A histidine in a surface loop of the target, a bacterial ArsR family transcriptional regulator, lay where the CDR1, framework and CDR3 of a nanobody converged. Beside it, CDR3 paired backbone to backbone with a target strand.

Target sequence: MTELNQPGRQPGWNYLSNHSHVLICLVQNPHARIRDIAARVQITERAVQRILQDLEAAGVITKEKQGRRNRYTINLEGHLRHPLESHARVRDLLAFAVEEGL

Starting nanobody: EVKLVESGGGLVQPGGSLRLSCAASGGSISRSLLGWYRQTPGKQRDLVADITSRGITNYGDSVKGRFTISRDNTKNTVYLQMNSLKPEDTAVYYCARGDVDPGKKYITLTIWWGQGTQVTVSS

Predicted starting complex, target first:
């Protein structure tokens, strides 16, 4: 990746929401801490925390911490939320994101 | 059960070198994302280096050119070679292992952390 062509450096807008970006970040880098996610998505740590709460409340992710182990479970069977996309599932959203992380 | 045990920390003079090791048990690391993080009192853990299952490395800006991460999948171990050490490298260093397990209904992301090893760079 060159500095001149980095995704997310273009002004204006992105095709995917920040909720999608946070999910993609988790799959691509399971080590990522809130601070790391925020830097990669280019939003605040508070915004990342709120997004994670939204995803958990919707049943998209489940978090568990036991000692030095953290675990996220991402439910692939749920449908996307917007009526224009409700025929597709979370697995469809993540399919292109897994080229490097899975 | 997965465990990560760091070793190789200690006290070293500025300009010196240390090699950290992290031995994993409870399963092969061959498909894991492995990393080293460090933490000073009052701050969050910062990425030092990570290495993918394919051997692609990434380094924090402050350690580029001085530190080298490597992995030995046959020994289930990840290493951090630290050269040209500076007082600001003083921290507790933690090993991290991340696994991504895709299934039919779920993707499971599991992260394990070691207990940490102290590195102190002092004249």
């Amino acid at each position: 990746m060159t500095e001149l062509n980095q995704p997310g450096r273009q002004p204006g807008w992105n095709y995917l929401s920040n909720h999608s970006h946070v999910l993609i970040c988790l799959v691509q880098n399971p080590h990522a801490r809130i601070r790391d996610i925020a830097a990669r998505v280019q939003i605040t740590e508070r915004a990342v925390q709120r997004i994670l709460q939204d995803l958990e409340a919707a049943g998209v992710i489940t978090k568990e911490k036991q000692g030095r182990r953290n675990r996220y479970t991402i439910n692939l069977e749920g449908h996307l939320r917007h009526p224009l996309e409700s025929h597709a599932r979370v697995r469809d959203l993540l399919a292109f994101a897994v080229e490097e992380g899975l | 059960e997965v465990k990560l045990v760091e070793s190789g920390g200690g006290l070293v003079q500025p300009g010196g070198s240390l090699r950290l090791s992290c031995a994993a048990s409870g399963g092969s690391i061959s498909r894991s994302l492995l990393g080293w993080y460090r933490q000073t009192p009052g701050k969050q853990r910062d990425l030092v280096a990570d290495i993918t299952s394919r051997g692609i490395t990434n380094y924090g800006d402050s350690v580029k050119g001085r530190f080298t991460i490597s992995r030995d999948n046959t020994k289930n171990t990840v290493y951090l070679q630290m050269n040209s050490l500076k007082p600001e490298d003083t921290a507790v260093y933690y090993c991290a292992r991340g696994d991504v397990d895709p299934g039919k209904k779920y993707i499971t992301l599991t992260i394990w952390w070691g207990q940490g090893t102290q590195v102190t760079v002092s004249s």

Residues were numbered sequentially along each chain, without an antibody scheme, which made the histidine H31. Each design was built on the incumbent, the best sequence so far, and compared with it. All structures and binding effects were computed estimates that only experiments could confirm.

## Design 1: G98N

Binder G98, in CDR3, grazed target P30 and H31. With asparagine in its place, the design underperformed the starting nanobody in silico by a wide margin. No reliable binding geometry emerged, so the cause was uncertain, although the site may have needed the small size or backbone freedom of glycine.

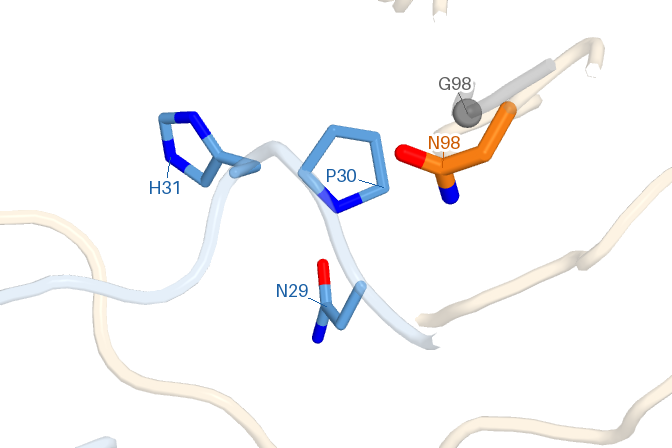
G98N near target N29, P30 and H31, with the old side chain in gray, the new one in orange and target residues in blue. These views use one predicted model apiece and draw its polar contacts as dashes; the text counts only contacts that most of the models share.

## Design 2: P102F + K104P

Further along CDR3, P102 had no lasting contact with the target, while the K104 backbone hydrogen-bonded to target R91. The double substitution was expected to enhance affinity and became the incumbent. F102 lay against target V27, V98, E100 and L102, and P104 kept the backbone bond. The ring plausibly covered a largely nonpolar patch while proline stiffened the loop, but their contributions could not be separated.

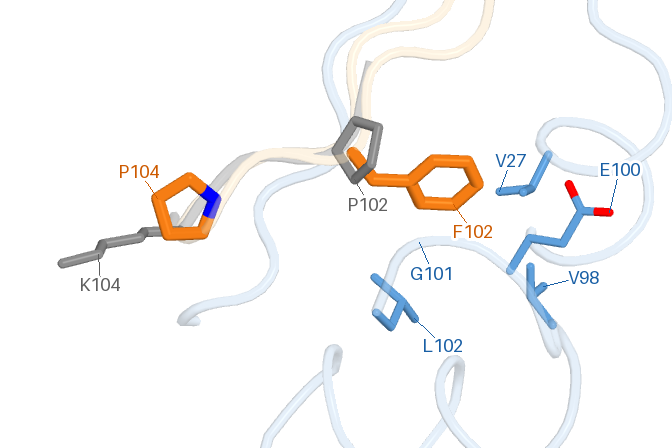
P102F + K104P with target V27, V98, E100, G101 and L102.

## Design 3: T108V

Binder T108, in the paired stretch of CDR3, rested against target R71. Valine, which exchanges its hydroxyl for a methyl group, outperformed the incumbent in silico and was carried forward. V108 still met R71, and binder F102 lost touch with target V98, so the contacts offered no clear explanation. A wholly nonpolar, β-branched side chain may have better suited the aliphatic stem of the arginine.

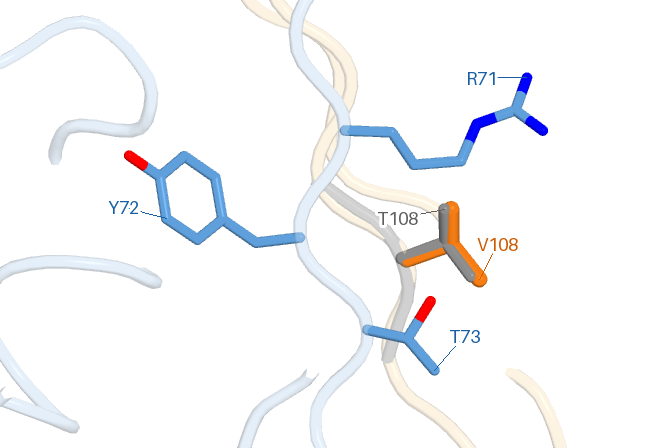
T108V beside target R71, Y72 and T73.

## Design 4: K105E + Y106I

Binder K105 touched target E77 and shared a backbone hydrogen bond with L76, while binder Y106 covered target T73 and N75. Substituting both was expected to reduce affinity, and the incumbent stood. E105 kept the contacts of the lysine, but I106 reached only T73, and binder F102 traded target V27 for V98. Repulsion between E105 and E77, the missing ring, or both could have been responsible.

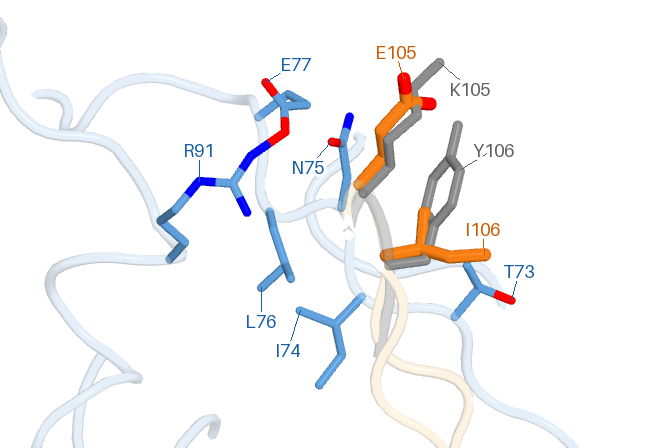
K105E + Y106I with target T73, I74, N75, L76, E77 and R91.

## Design 5: F102L + Y106S

In the incumbent, F102 met target V27 and L102, and Y106 met target T73 and N75. The design with smaller side chains at both positions underperformed in silico. The new leucine touched target V98 and L102, whereas the serine only skimmed T73, I74 and L76. Less buried surface was a likely cause, though neither substitution was tested alone.

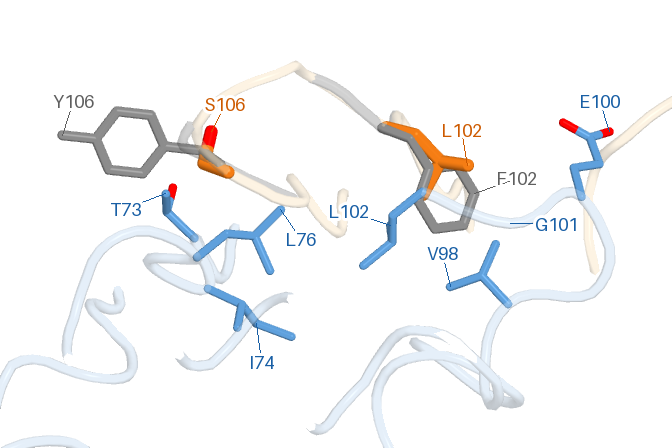
F102L + Y106S with target T73, I74, L76, V98, E100, G101 and L102.

## Design 6: L34K + V100Y

Binder L34, in CDR1, made glancing contact with target H31, and V100, in CDR3, leaned on target P30. Together, the substitutions were expected to reduce affinity sharply. The complex could not be modelled with any certainty. Lysine may have put a charge where nanobodies usually bury a hydrophobic residue, or tyrosine may have crowded P30.

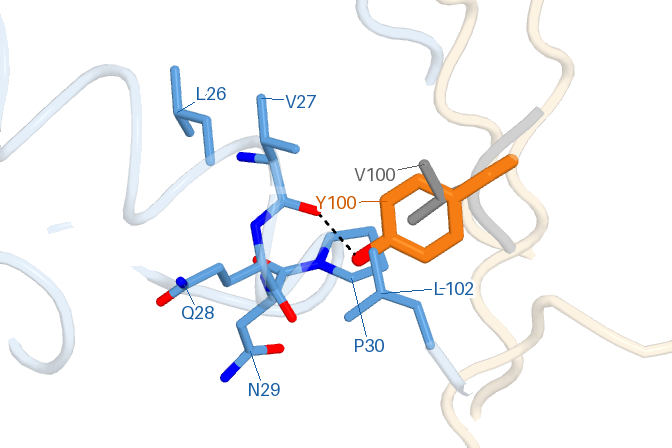
V100Y near target L26, V27, Q28, N29, P30 and L102.

## Design 7: F102S + K105N

Small polar residues replaced binder F102, which lay on target V27 and L102, and K105, which engaged target L76 and E77. In silico, this pair underperformed the incumbent. N105 preserved the contacts of the lysine, but S102 found no stable partner. This suggested a cost from uncovering the nonpolar patch, although removing a positive charge near E77 might also have mattered.

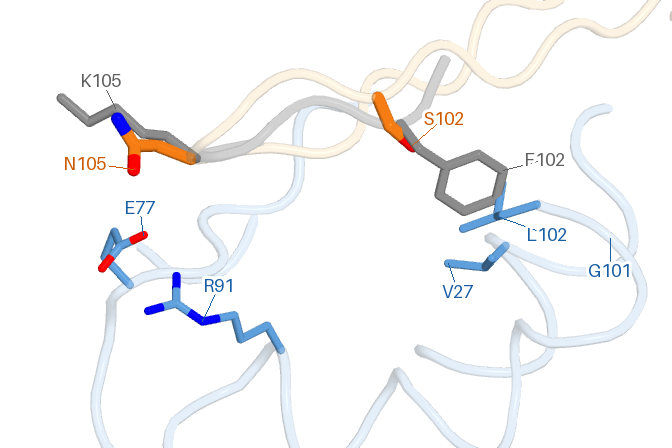
F102S + K105N with target V27, E77, R91, G101 and L102.

## Design 8: K105I + V108Q

Binder K105 sat beside target E77, bonded through its backbone to L76, and binder V108 abutted target R71. A large reduction in affinity was expected from changing the two together. Both new residues retained those contacts, while binder F102 parted from target L102 and binder W113 from target R33. These shifts hardly explained so large an effect. Lost charge pairing or the weaker strand preference of glutamine may have contributed.

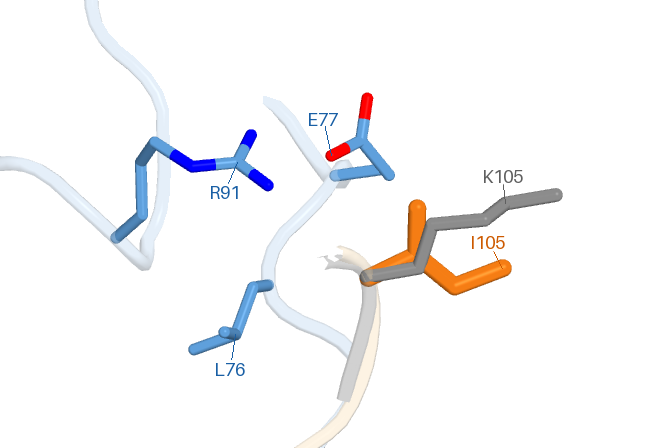
K105I beside target L76, E77 and R91.

## Design 9: G98L

Leucine replaced binder G98, which had only brushed target P30 and H31. The design underperformed heavily in silico. L98 pressed against both residues, but binder L33 lost its contact with target N29 and its backbone bond to H31, and binder A96 also left H31. The added bulk probably displaced its neighbours. Taken with G98N, this suggested that there was little room for a side chain, whether polar or nonpolar.

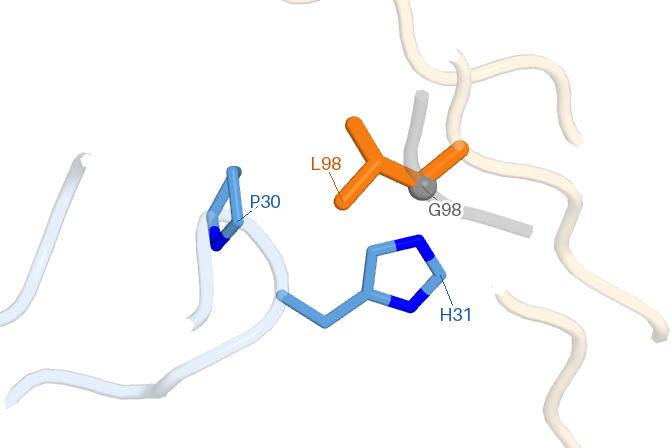
G98L beside target P30 and H31.

## Design 10: L109N

Binder L109 nestled among target L26, V27 and Y72, pairing its backbone with that of Y72. Asparagine, similar in size but polar, was expected to reduce affinity greatly. N109 kept the pairing, touched P30 and added hydrogen bonds to Y72 and the L26 backbone, yet gave up the nonpolar contact with L26 and V27. The new bonds probably could not repay the cost of stripping water from an amide in a hydrophobic pocket.

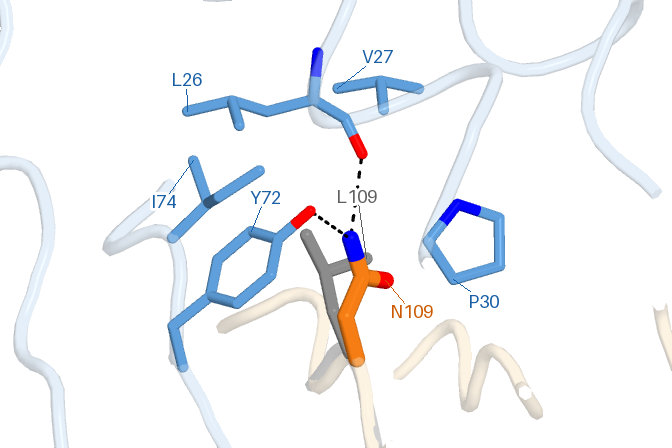
L109N among target L26, V27, P30, Y72 and I74.

## Design 11: L34M

Binder L34, at the edge of contact with target H31, became methionine. The design matched the incumbent in silico, or nearly so, and leucine was retained. M34 touched H31 just as lightly, and binder Q115 left target R68 at no evident cost. Another hydrophobic side chain of similar size apparently served the same structural role.

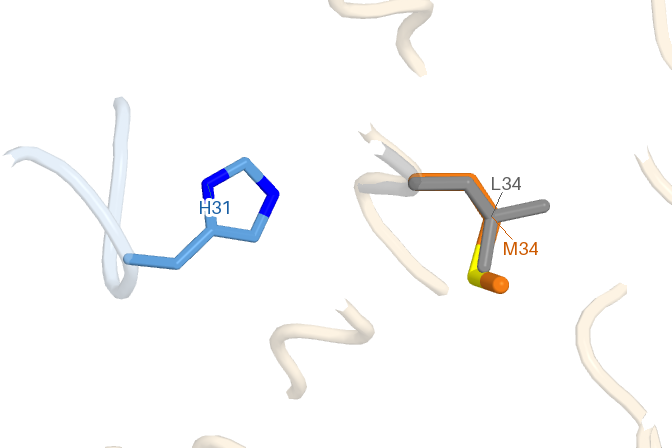
L34M near target H31.

## Design 12: R97Y

At the base of CDR3, binder R97 made only faint contact with target H31. The tyrosine variant underperformed the incumbent substantially in silico. Y97 had no consistent target contact, binder Y37 lost its hydrogen bond to H31, and binder I111 separated from target Y72. The arginine may therefore have acted indirectly, by supporting the conformation of CDR3.

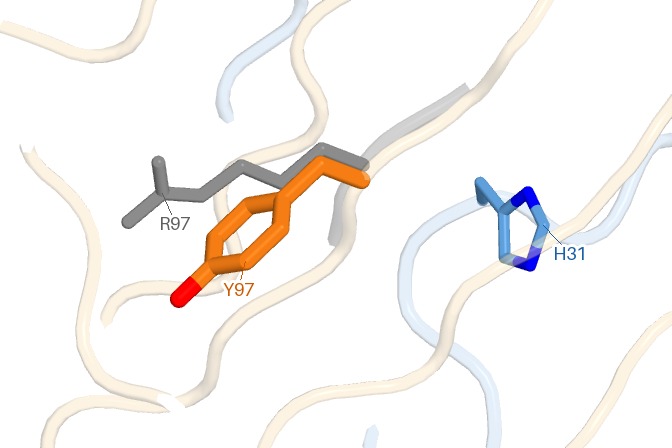
R97Y near target H31.

## Design 13: A96T

The methyl group of binder A96 sat against target H31. Threonine here was expected to reduce affinity, so alanine stayed. T96 kept the contact and hydrogen-bonded to H31, and binder D46 gained a salt bridge to target R33. However, binder Y37 lost its own bond to H31, while W113 and Q115 withdrew from target R33 and R68, respectively. The larger side chain seemed to unsettle a close fit.

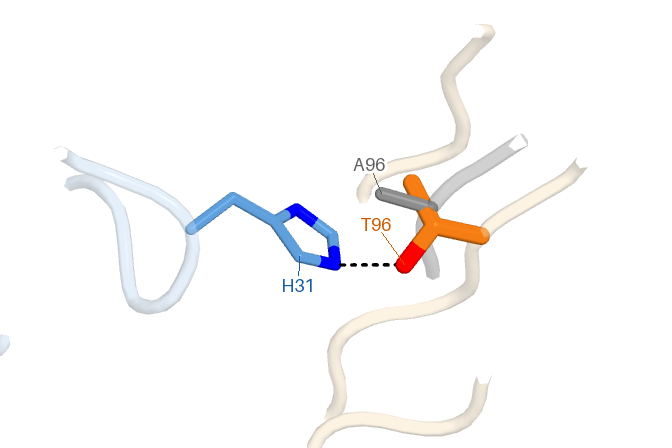
A96T beside target H31.

## Design 14: L34D + N58F

Binder L34 scarcely reached target H31, and N58, in CDR2, had no persistent target partner. The combined substitutions underperformed severely in silico. D34 remained marginal to the interface, while F58 gained contact with target R40. A charge in the nanobody core was a plausible cause, consistent with the L34K design and the tolerated methionine, but neither charged residue was examined alone.

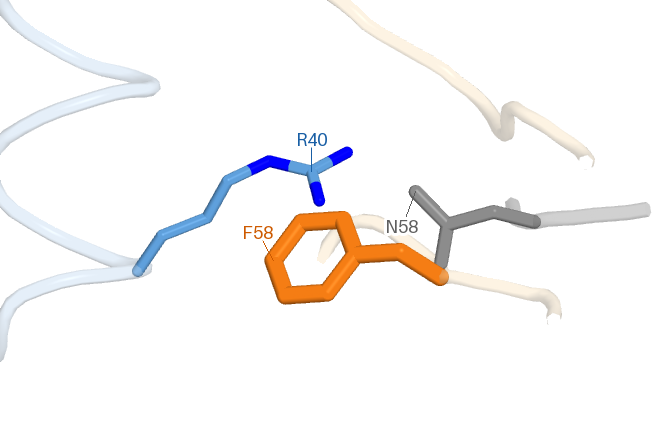
N58F beside target R40.

## Design 15: V108T + W112Y

Binder V108 and W112 lay along target R71 and R69, respectively. Restoring threonine while shrinking the aromatic ring was expected to reduce affinity. Both contacts survived and so gave no explanation. Because design 3 had isolated the advantage of valine, the reversal probably accounted for at least part of the loss, leaving the effect of W112Y unresolved.

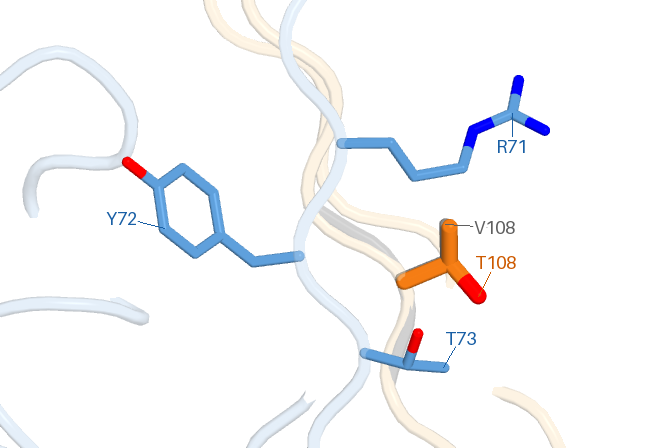
V108T beside target R71, Y72 and T73.

## Design 16: L33I

Binder L33, in CDR1, contacted target N29, P30 and H31, with a backbone hydrogen bond to H31. Its isomer isoleucine outperformed it in silico, giving a new incumbent. I33 kept that bond but lay against N29 alone. Elsewhere, binder L47, V100 and L109 gained contacts with target D36, V27 and P30, respectively. Branching nearer the backbone may have let the surrounding surfaces settle closer together.

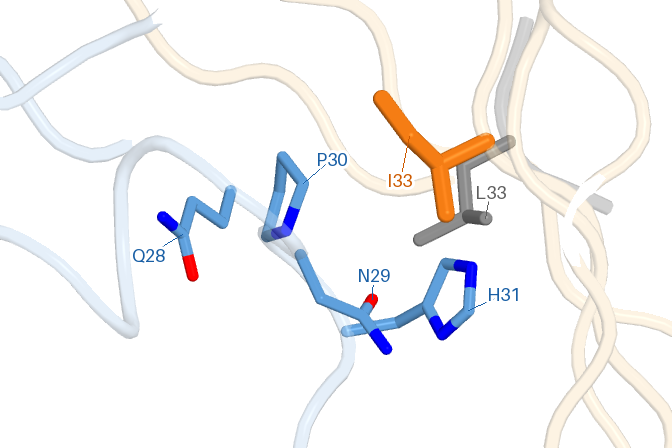
L33I beside target Q28, N29, P30 and H31.

## What the predictions favored

Design 16 was the best overall. It carried L33I + P102F + K104P + T108V, far outperformed the starting nanobody in silico, and had a confidently predicted interface.

Final nanobody: EVKLVESGGGLVQPGGSLRLSCAASGGSISRSILGWYRQTPGKQRDLVADITSRGITNYGDSVKGRFTISRDNTKNTVYLQMNSLKPEDTAVYYCARGDVDFGPKYIVLTIWWGQGTQVTVSS

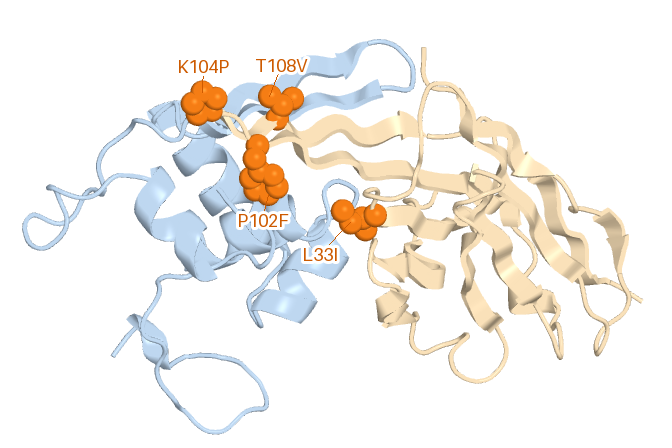
The final complex, with the target in pale blue, the binder in pale orange and side chains that differ from the start as orange spheres.

The predictions favored a CDR3 that extended the target's sheet, with binder K105, I107, L109 and I111 and framework W113 bonded to the backbones of target L76, I74, Y72, N70 and R68. Along this stretch, they preferred nonpolar valine at 108 and leucine in the hydrophobic pocket at 109. Aromatic rings at 102 and 106, proline at 104 and lysine at 105 also accompanied the better designs, although that evidence came only from paired substitutions.

Around target H31, the favored binder had isoleucine at 33, a hydrogen-bonding tyrosine at 37, alanine at 96, arginine at 97 and glycine at 98, with leucine or methionine at 34. The changes to avoid were added bulk at 96 or 98, tyrosine at 97, polar side chains at 108 or 109 and, less certainly, a charge at 34. A new hydrogen bond or contact brought no predicted benefit when it cost the hydrophobic fit at 109 or the existing hydrogen bonds to the histidine.